How a small protein gains or loses its predicted hold on a YncE family protein

The surface covered here is a sheet edge with a mixed character. Greasy residues of the target, among them Phe137, Ala139, Val146, Ile160, Leu169 and Val171, lie near positively charged ones such as Arg89, Lys131, Lys161 and Arg172. The target is a bacterial YncE family protein, possibly one domain of it. Every structure and every outcome below is computed by a prediction model; none has been measured in the laboratory.

Target sequence: MTPDGRFGYTPEREADTVSKIDMASRKLVKTVSFPARSKPHMLRVSPDGKEVWVQTADANTNVVLDAADLAVLATQPTGKQPVTNAWTRDRRYAVVTNGQDTFAQIFDARTFKEVKRLTIGQGGSNIGFSKDGKTAFIAVRGANDVAVIDIEKLALATRIKAGTEPQGLIVR

The binder is a minibinder of 68 residues. Its second strand, residues 40 to 45, runs beside the target, with Ile41, Val43 and Lys45 pairing backbone to backbone with Leu169, Gln167 and Thr164. Phe40 lies over several target residues, Asp38 forms a salt bridge with Arg89, and Asp47 forms one with Lys161.

Starting binder sequence: MLELDEDYELTDEQKDFIYEAYDKFLEEIEADDDDDDDIFIVVSKDDDDGNFVVDFYHDGLSKKYKKN

Folding the sequences together gives this model.
Amino acid sequence: MTPDGRFGYTPEREADTVSKIDMASRKLVKTVSFPARSKPHMLRVSPDGKEVWVQTADANTNVVLDAADLAVLATQPTGKQPVTNAWTRDRRYAVVTNGQDTFAQIFDARTFKEVKRLTIGQGGSNIGFSKDGKTAFIAVRGANDVAVIDIEKLALATRIKAGTEPQGLIVR
Amino acid sequence: MLELDEDYELTDEQKDFIYEAYDKFLEEIEADDDDDDDIFIVVSKDDDDGNFVVDFYHDGLSKKYKKN
Repeated sequence: MTPDGRFGYTPEREADTVSKIDMASRKLVKTVSFPARSKPHMLRVSPDGKEVWVQTADANTNVVLDAADLAVLATQPTGKQPVTNAWTRDRRYAVVTNGQDTFAQIFDARTFKEVKRLTIGQGGSNIGFSKDGKTAFIAVRGANDVAVIDIEKLALATRIKAGTEPQGLIVR
Repeated sequence: MLELDEDYELTDEQKDFIYEAYDKFLEEIEADDDDDDDIFIVVSKDDDDGNFVVDFYHDGLSKKYKKN
């Protein structure tokens, strides 16, 4: 959903589409098609409401859409089965996790280019940030821990032991 | 509002437990709804008995809640 709550976006995994919805009227505004069998399954609206970043489960891409007209602004290759993305609090970067791979990717939020790839272990999931924005947390399902990333250094800083098969949740 | 990955298979009972634990955690750290986007939440299984576990992380503090 856009920051002002006016528009929602939904991935339609089996149809290989993303739809934009006017939340007040509940009417369909527009639908965009992805290549067949891409399986878009997760998306996030950028903090300024101008972009929608879409994870394709079977095409292993992160597709950046213009939030207004759904035009494709970029297609970013990912690891296997991208799960989600989140923007750093300073909005310089977006982090993408790959659920069937061992690394997370960091993209420049303005240029859409990959600037770093961090080995975090098998099965990264949702992403959290510290209040001061200097630290990211990623639950790593195959490692039974949380990877802790230093945002200024773009590096794995440490790990926090978790229970078995951890999965990160986000608050919206 | 909590949002889960669509591949996560949480029962209604597990979701209720998460929401109850979340409210308790927010009270314990004296946070309100405006601070909730700073909280990282991890669900897992207890290593010993496999029971459902929720961990909350906020501003260097953490707390674990186990469903019995």

Each variant is compared with the parent, meaning the best design so far. Its substitutions are carried forward only if it becomes the new parent.

What happens when Y8E replaces a loop tyrosine? In the starting design, Tyr8 packs against the target's Gln167 and Leu169, and its side chain hydrogen-bonds to the backbone of Gly168. The variant comes out ahead in the prediction and becomes the parent. Glu8 hydrogen-bonds to Gln167 and to the backbone of Ile170 while still packing on Leu169, and the binder's Asp5 gains backbone pairing with Ile170. A likely reason is that the acid suits this polar patch.

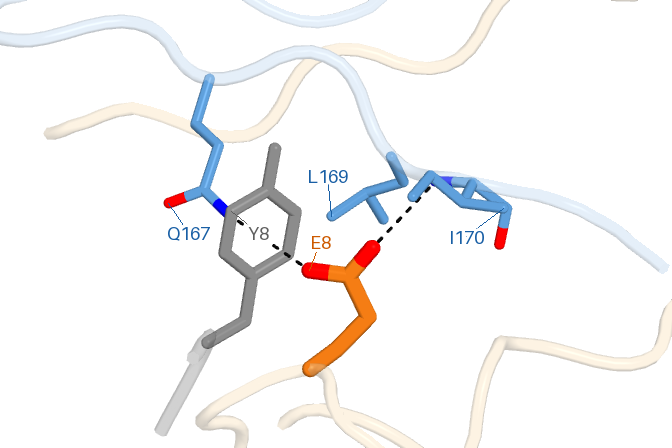
Y8E, with the old side chain in gray, the new one in orange and the target's Gln167, Leu169 and Ile170 in blue; the old binder is laid onto the new pose. Each close-up shows one of several predicted models, with close polar atoms joined by dashes; some don't hold up in repeat predictions, and the text doesn't count them.

Can a branched aliphatic stand in for an aromatic ring on the third strand? The substitution is Y57I, and the parent's Tyr57 rests on the target's Val146 and Ile160. The variant is a poorer predicted binder, so Tyr57 stays. Ile57 keeps Ile160 only, and the whole pose shifts: Val42 gains Val146, but Glu3 and Asp5 lose backbone pairing with Arg172 and Ile170, and Leu4 leaves Leu169. The lost pairing may account for the result, though the contacts do not show why this substitution moves the pose.

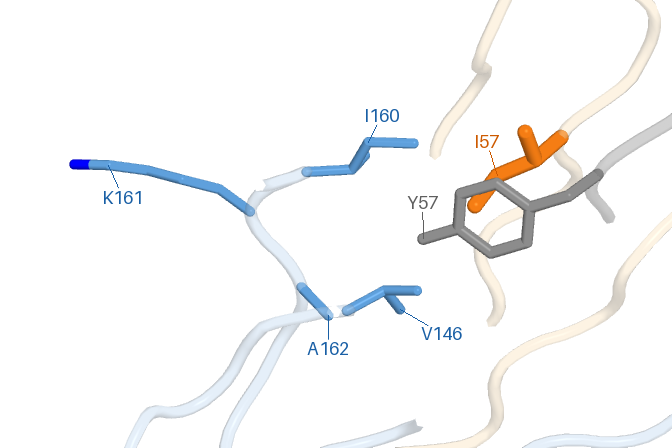
Y57I beside the target's Val146, Ile160, Lys161 and Ala162.

What do E6P/D38Y do together? Glu6, in the first loop, has no steady contact with the target. Asp38, in the second helix, forms a salt bridge with Arg89 and packs on Lys131. By the score the variant is superior, and both substitutions are carried forward. Pro6 now packs on His41 and Met42, while Tyr38 hydrogen-bonds to Arg89 and lies against both Arg89 and Lys131. An aromatic ring can sit well against positively charged side chains, which may help, but the two changes are not separated.

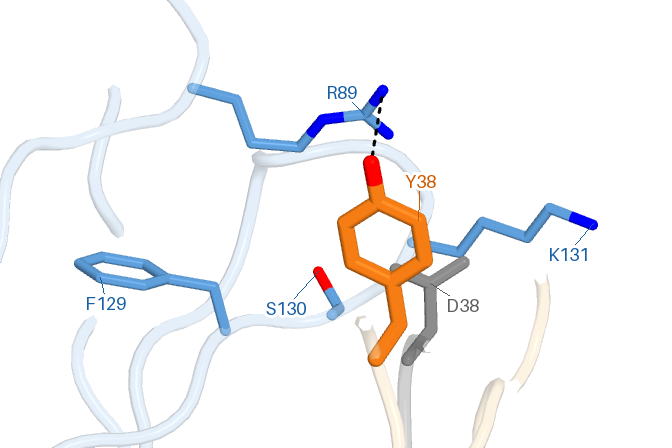
D38Y with the target's Arg89, Phe129, Ser130 and Lys131.

Does the first strand need its acid? In E3Q/Y22W, Glu3 starts with a salt bridge to Arg44, backbone pairing with Ile170 and packing on Arg172; Tyr22, in the first helix, packs on Val171. The pair is predicted to impair binding, and the parent stands. Gln3 only grazes Ile170 and Arg172, whereas Trp22 still packs on Val171. Glutamine carries no charge to offer Arg44, a plausible cause, although Y22W may contribute.

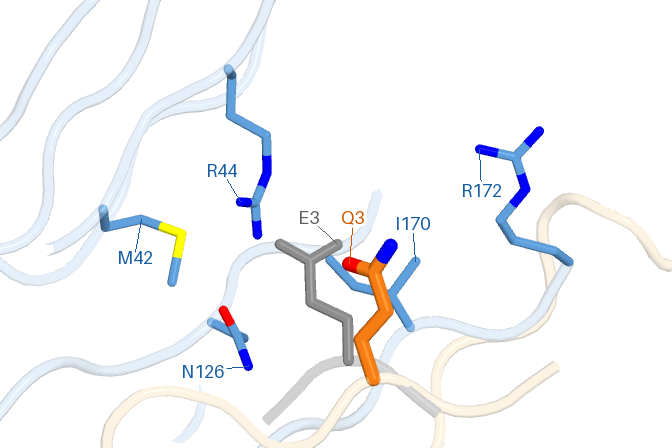
E3Q near the target's Met42, Arg44, Asn126, Ile170 and Arg172.

How does the binder respond to M1E/L2E/E3G/D47L? Met1 pairs by backbone with Arg172, Leu2 touches Ile170 and Val171 lightly, and Glu3 has the contacts just described. In the loop after the second strand, Asp47 forms a salt bridge with Lys161 and hydrogen-bonds to Thr164, including its backbone. This variant falls far behind the parent, which is kept. The model cannot place it with confidence, so there are no new contacts to read. Losing two acids that face basic residues may be part of the cause; the four changes cannot be told apart.

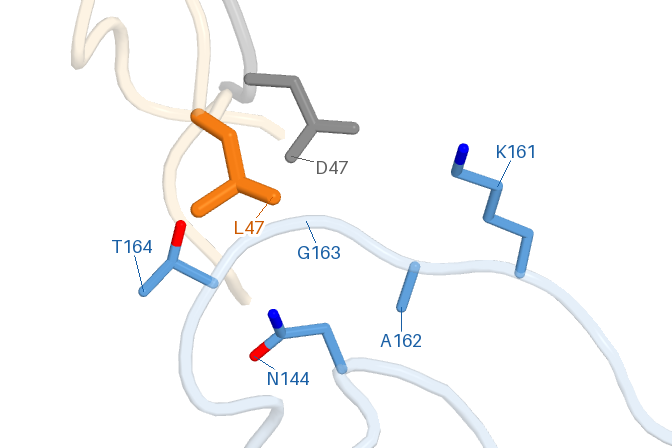
D47L and the target's Asn144, Lys161, Ala162, Gly163 and Thr164.

What if the sheet is altered at several points, with D34Y/F40L/V43L/Y57E? Asp34 has no steady contact. Phe40 packs on Asn126, Ile127, Gly128, Phe137 and Gly168; Val43 pairs with Gln167 and packs on Leu169; Tyr57 rests on Val146 and Ile160. The variant is a far poorer predicted binder and is not adopted. The pose shifts: Leu40 reaches Phe137, Val146, Ile160 and Leu169, Leu43 pairs with Gln167 and Gly168, Glu57 stays on Ile160, and Tyr34 grazes Arg172. Tyr22 gains Arg172, but Glu8 loses its hydrogen bond to Gln167 and Tyr38 lets go of Arg89. A charged Glu57 beside greasy Ile160 is one likely cost among four changes.

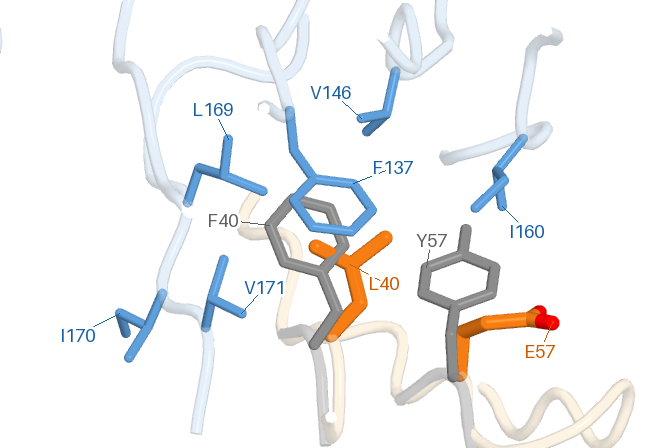
F40L and Y57E with the target's Phe137, Val146, Ile160, Leu169, Ile170 and Val171; the old binder is laid onto the new pose.

Will the middle of the second strand accept a charge? I41E tests one position alone, where Ile41 pairs by backbone with Leu169 and packs its side chain on the same residue. Binding is predicted to be greatly impaired, and Ile41 remains. No trustworthy placement comes back from the model. The probable reason is that a charged side chain is a poor partner for greasy Leu169.

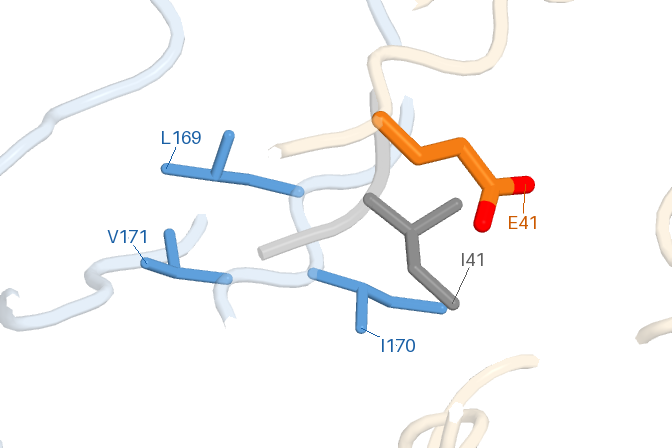
I41E facing the target's Leu169, Ile170 and Val171.

How do A31L/K45R/D47K/Y57I balance out? Ala31 sits in a loop away from the target. Lys45 pairs by backbone with Thr164 and forms a salt bridge with Glu165, Asp47 holds Lys161 and Thr164, and Tyr57 rests on Val146 and Ile160. The variant comes out level with the parent, which is retained. Leu31 still touches nothing steadily, Arg45 keeps its backbone bonds to Thr164 but not the salt bridge, and Lys47 only brushes Thr164. Ile57 now packs on Phe137, Val146 and Ile160, and Phe40 gains Val146. Perhaps the added greasy contact offsets the lost charge pairs.

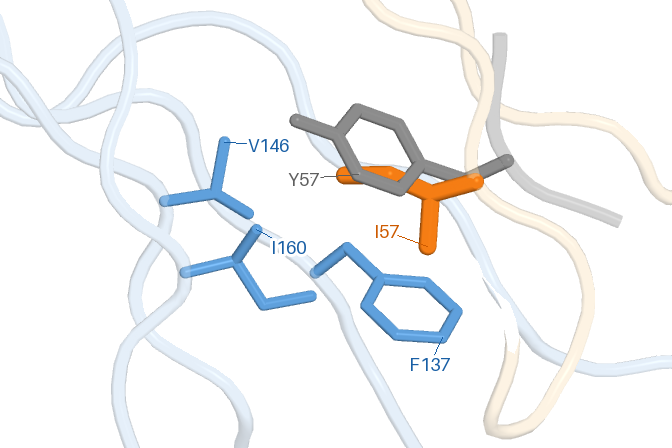
Y57I among the target's Phe137, Val146 and Ile160.

What becomes of L4Q/E8D/I41T/V43E? Leu4 packs on Leu169, and Glu8 in the current parent forms a salt bridge with Arg141 as well as contacting Gln167. Ile41 and Val43 both pair by backbone with the target and pack on Leu169. The set lands far behind in the prediction, leaving the parent unchanged, and its pose is too uncertain to interpret. Three of the four replace greasy side chains with polar or charged ones near Leu169, a likely but unseparated cause.

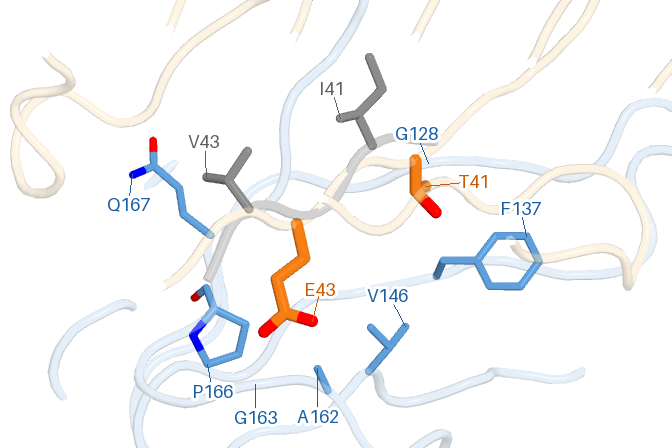
I41T and V43E with the target's Gly128, Phe137, Val146, Ala162, Gly163, Pro166 and Gln167; the variant is laid onto the earlier design's pose.

Does a milder change at position 41 fare differently in company, as in P6F/I41L/V42Q/K45S? Pro6 packs on His41 and Met42, Ile41 on Leu169, and Val42 on Ala139 and Pro166; Lys45 forms its salt bridge with Glu165. By the score this variant is inferior by a wide margin, and none of it is kept. The model gives no dependable arrangement. Polar Gln42 against Ala139 and Pro166, and Ser45 without a charge for Glu165, are both plausible costs.

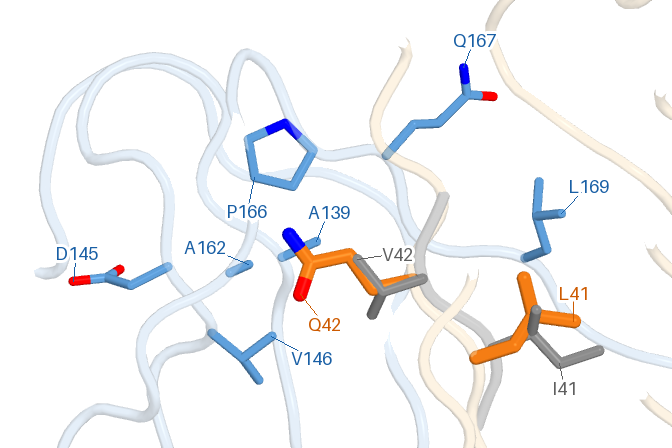
V42Q and I41L near the target's Ala139, Asp145, Val146, Ala162, Pro166, Gln167 and Leu169.

How much room is there beside Val42? V42Y changes only this residue of the second strand, which packs on the target's Ala139 and Pro166. The result is a much poorer predicted binder, so valine stays. Confidence in the pose is lost, and no replacement contacts can be described. Tyrosine is far larger than valine, so crowding is a reasonable inference.

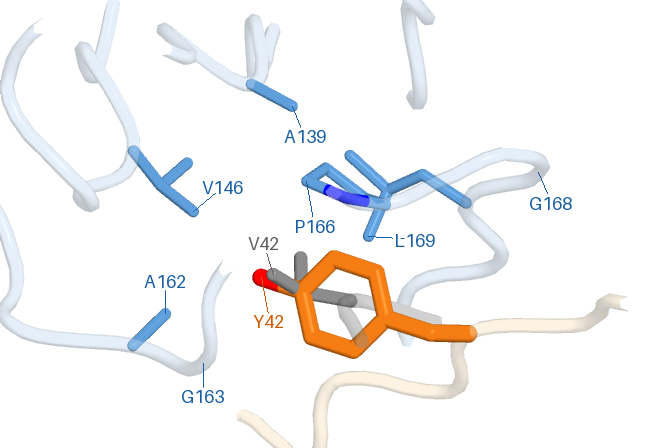
V42Y with the target's Ala139, Val146, Ala162, Gly163, Pro166, Gly168 and Leu169.

Can E3L/E8Y/Y38F/K45R trade polar contacts for greasy ones? Glu3 and Glu8 form salt bridges with Arg44 and Arg141, Tyr38 hydrogen-bonds to Arg89, and Lys45 forms a salt bridge with Glu165. The variant comes out behind, and the parent holds. Leu3 keeps backbone pairing with Ile170 and packs on it, with a further backbone bond to Asn126. Tyr8 packs on Gln167 and Leu169, Phe38 moves to Ile170, and Arg45 keeps only the pairing with Thr164. The lost charge pairs probably weigh here, together with the hydroxyl that phenylalanine lacks.

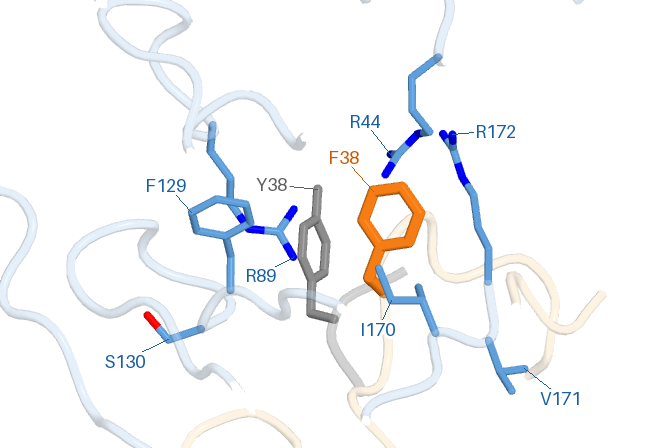
Y38F and the target's Arg44, Arg89, Phe129, Ser130, Ile170, Val171 and Arg172.

Do larger side chains suit the strands in L2W/E8Y/I41Y/S44V? Leu2 makes light contact with Ile170 and Val171, Glu8 holds Arg141 and Gln167, and Ile41 packs on Leu169. The side chain of Ser44 hydrogen-bonds to the backbone of Gly163, and the residue also packs on Pro166. Binding is predicted to suffer badly, and the substitutions are dropped. No reliable pose emerges. Valine cannot replace the serine's hydrogen bond, and bulky Tyr41 may fit poorly, but the shares are unknown.

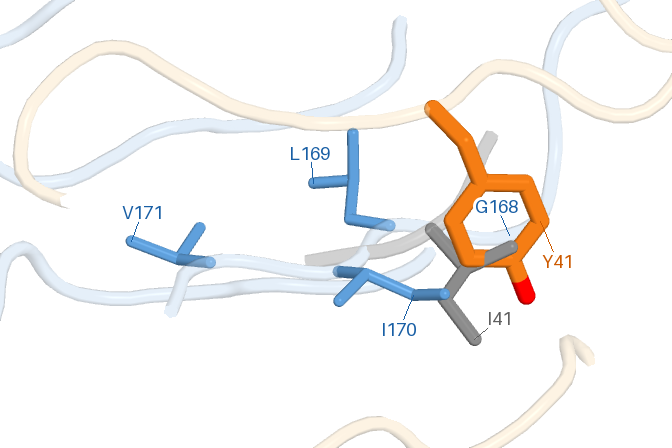
I41Y with the target's Gly168, Leu169, Ile170 and Val171.

What do two leucines do in the first loop? P6L/E8L removes Pro6, which packs on His41 and Met42, and Glu8, which forms a salt bridge with Arg141 and hydrogen-bonds to Gln167. The variant is far inferior by the score, and the parent continues. Leu6 turns to Gly168, Leu169 and Ile170, while Leu8 packs only on Gln167. Leucine has no charge to offer Arg141, which probably matters, though P6L is changed at the same time.

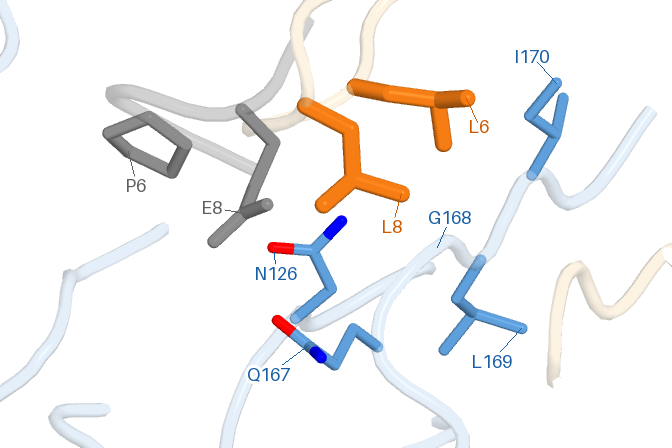
E8L and P6L with the target's Asn126, Gln167, Gly168, Leu169 and Ile170; the old binder is laid onto the new pose.

Where does E8Y/D32L/F40R/Y57H lead? Glu8 holds Arg141 and Gln167, Asp32 in a loop forms a salt bridge with Lys131, Phe40 covers residues from Asn126 to Gly128 as well as Phe137 and Gly168, and Tyr57 rests on Val146 and Ile160. It is a far poorer predicted binder than the parent, which is kept. The interface is not resolved with confidence. A charged Arg40 next to Phe137 is a likely problem, as is the loss of two acids.

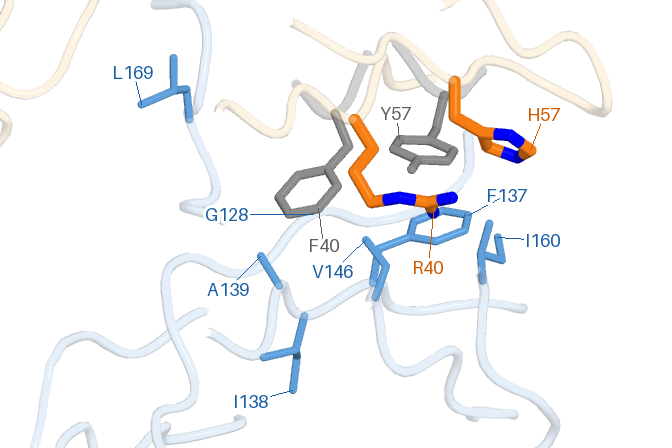
F40R and Y57H near the target's Gly128, Phe137, Ile138, Ala139, Val146, Ile160 and Leu169.

And if side chains are trimmed, as in L10R/Y38V/F40G/V43S? Leu10 barely reaches Leu169. Tyr38 hydrogen-bonds to Arg89 and packs on it and Lys131, Phe40 spans its broad patch, and Val43 packs on Leu169. The prediction puts this variant well behind, so nothing carries over. Its placement is too doubtful to yield contacts. Glycine has no side chain with which to replace the phenylalanine's packing, probably a substantial loss, though not one isolated here.

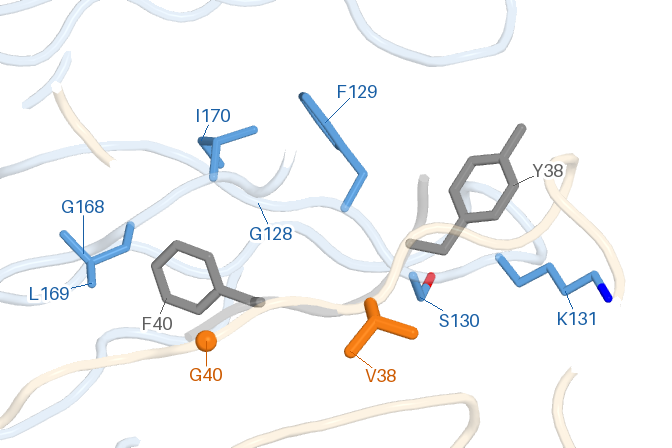
F40G and Y38V with the target's Gly128, Phe129, Ser130, Lys131, Gly168, Leu169 and Ile170.

Could a flexible greasy side chain serve at position 40, within L2Q/L4F/F40M/V42D? Leu2 touches Ile170 and Val171 lightly, Leu4 packs on Leu169, Phe40 covers Phe137 and its neighbors, and Val42 packs on Ala139 and Pro166. Predicted binding is severely impaired, and the parent is unchanged. Once more the model commits to no pose. Asp42 puts a charge against Ala139 and Pro166, a likely penalty; F40M cannot be judged separately.

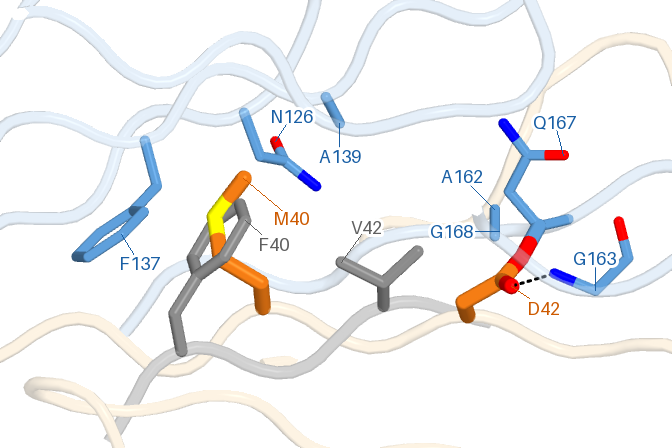
F40M and V42D beside the target's Asn126, Phe137, Ala139, Ala162, Gly163, Gln167 and Gly168.

How do P6L/K45Y compare? Pro6 packs on His41 and Met42, while Lys45 combines backbone pairing to Thr164 with a salt bridge to Glu165. The pair is inferior by the score and is set aside. Leu6 packs on Leu169 instead, Tyr45 keeps the backbone pairing alone, and Glu8 loses its hydrogen bond to Gln167. Tyrosine has no positive charge for Glu165, a probable part of the cost.

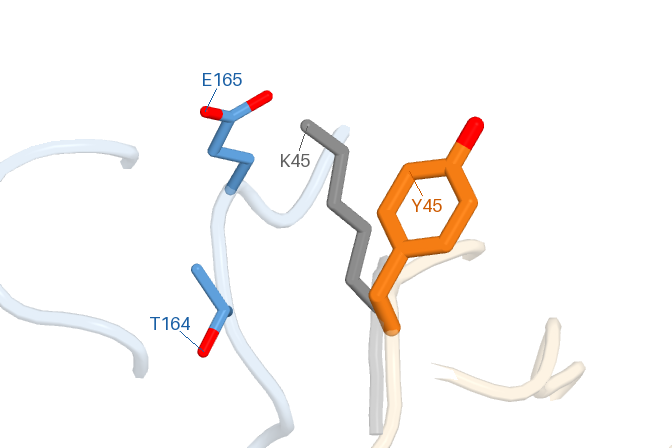
K45Y with the target's Thr164 and Glu165.

What follows from D37E/K45R/Y57I/S62H? Asp37, in the second helix, and Ser62, on the fourth strand, have no steady contact in the parent. Lys45 pairs with Thr164 and holds Glu165, and Tyr57 rests on Val146 and Ile160. This variant is predicted to improve binding, and all four substitutions are adopted. Ile57 packs on Phe137, Val146 and Ile160, His62 reaches Ile160, and Phe40 gains Val146. Glu37 still touches nothing steadily, Arg45 loses the salt bridge, Glu8 loses its hydrogen bond to Gln167, and Val42 leaves Ala139. Wider greasy packing may outweigh these losses; since Y57I alone came out behind, it cannot simply take the credit.

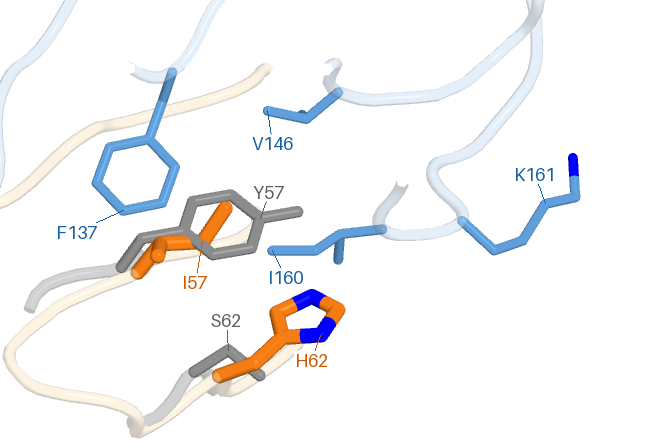
Y57I and S62H with the target's Phe137, Val146, Ile160 and Lys161.

That variant is the overall best, and it is predicted to be a far better binder than the starting design. It carries E6P, Y8E, D37E, D38Y, K45R, Y57I and S62H.

Final binder sequence: MLELDPDEELTDEQKDFIYEAYDKFLEEIEADDDDDEYIFIVVSRDDDDGNFVVDFIHDGLHKKYKKN

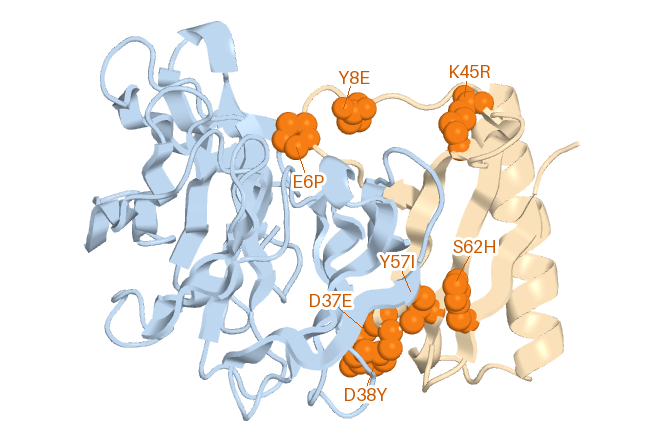
The whole final complex, with the target in pale blue, the binder in pale orange and the side chains that differ from the start as orange spheres.

What does this target want from a binder? The predictions favor a greasy second strand that pairs with the target's own strand. Ile41 and Val42 have the firmest support, because I41E and V42Y each cost a great deal alone. At 41 the model favors isoleucine over a charge; at 42 it favors a small greasy side chain over a large ring. Phe40 and Val43 look important too, since every set that changes them falls far behind, but always alongside other changes.

Around that strand, the target's basic residues favor acids. Glu8 improves on tyrosine by itself, and in the final design it forms a salt bridge with Arg141. Glu3 faces Arg44 and Arg172, and each set that removes it loses ground. Asp47 faces Lys161, but D47K appears in a set that breaks even, so its value is less certain. Tyr38 suits Arg89 and Lys131 through both its ring and its hydroxyl. Pro6 is best left in place on present evidence, although no substitution there is tested alone.

Position 45 seems more forgiving: arginine appears in sets that win, lose and draw, and its backbone pairing with Thr164 persists. Position 57 depends on its surroundings, with isoleucine behind when alone but ahead alongside D37E, K45R and S62H. For a new design, the predictions favor keeping charges off the patch around Leu169, Ala139 and Pro166, avoiding excess bulk at 42, and placing acids where the target shows arginine or lysine.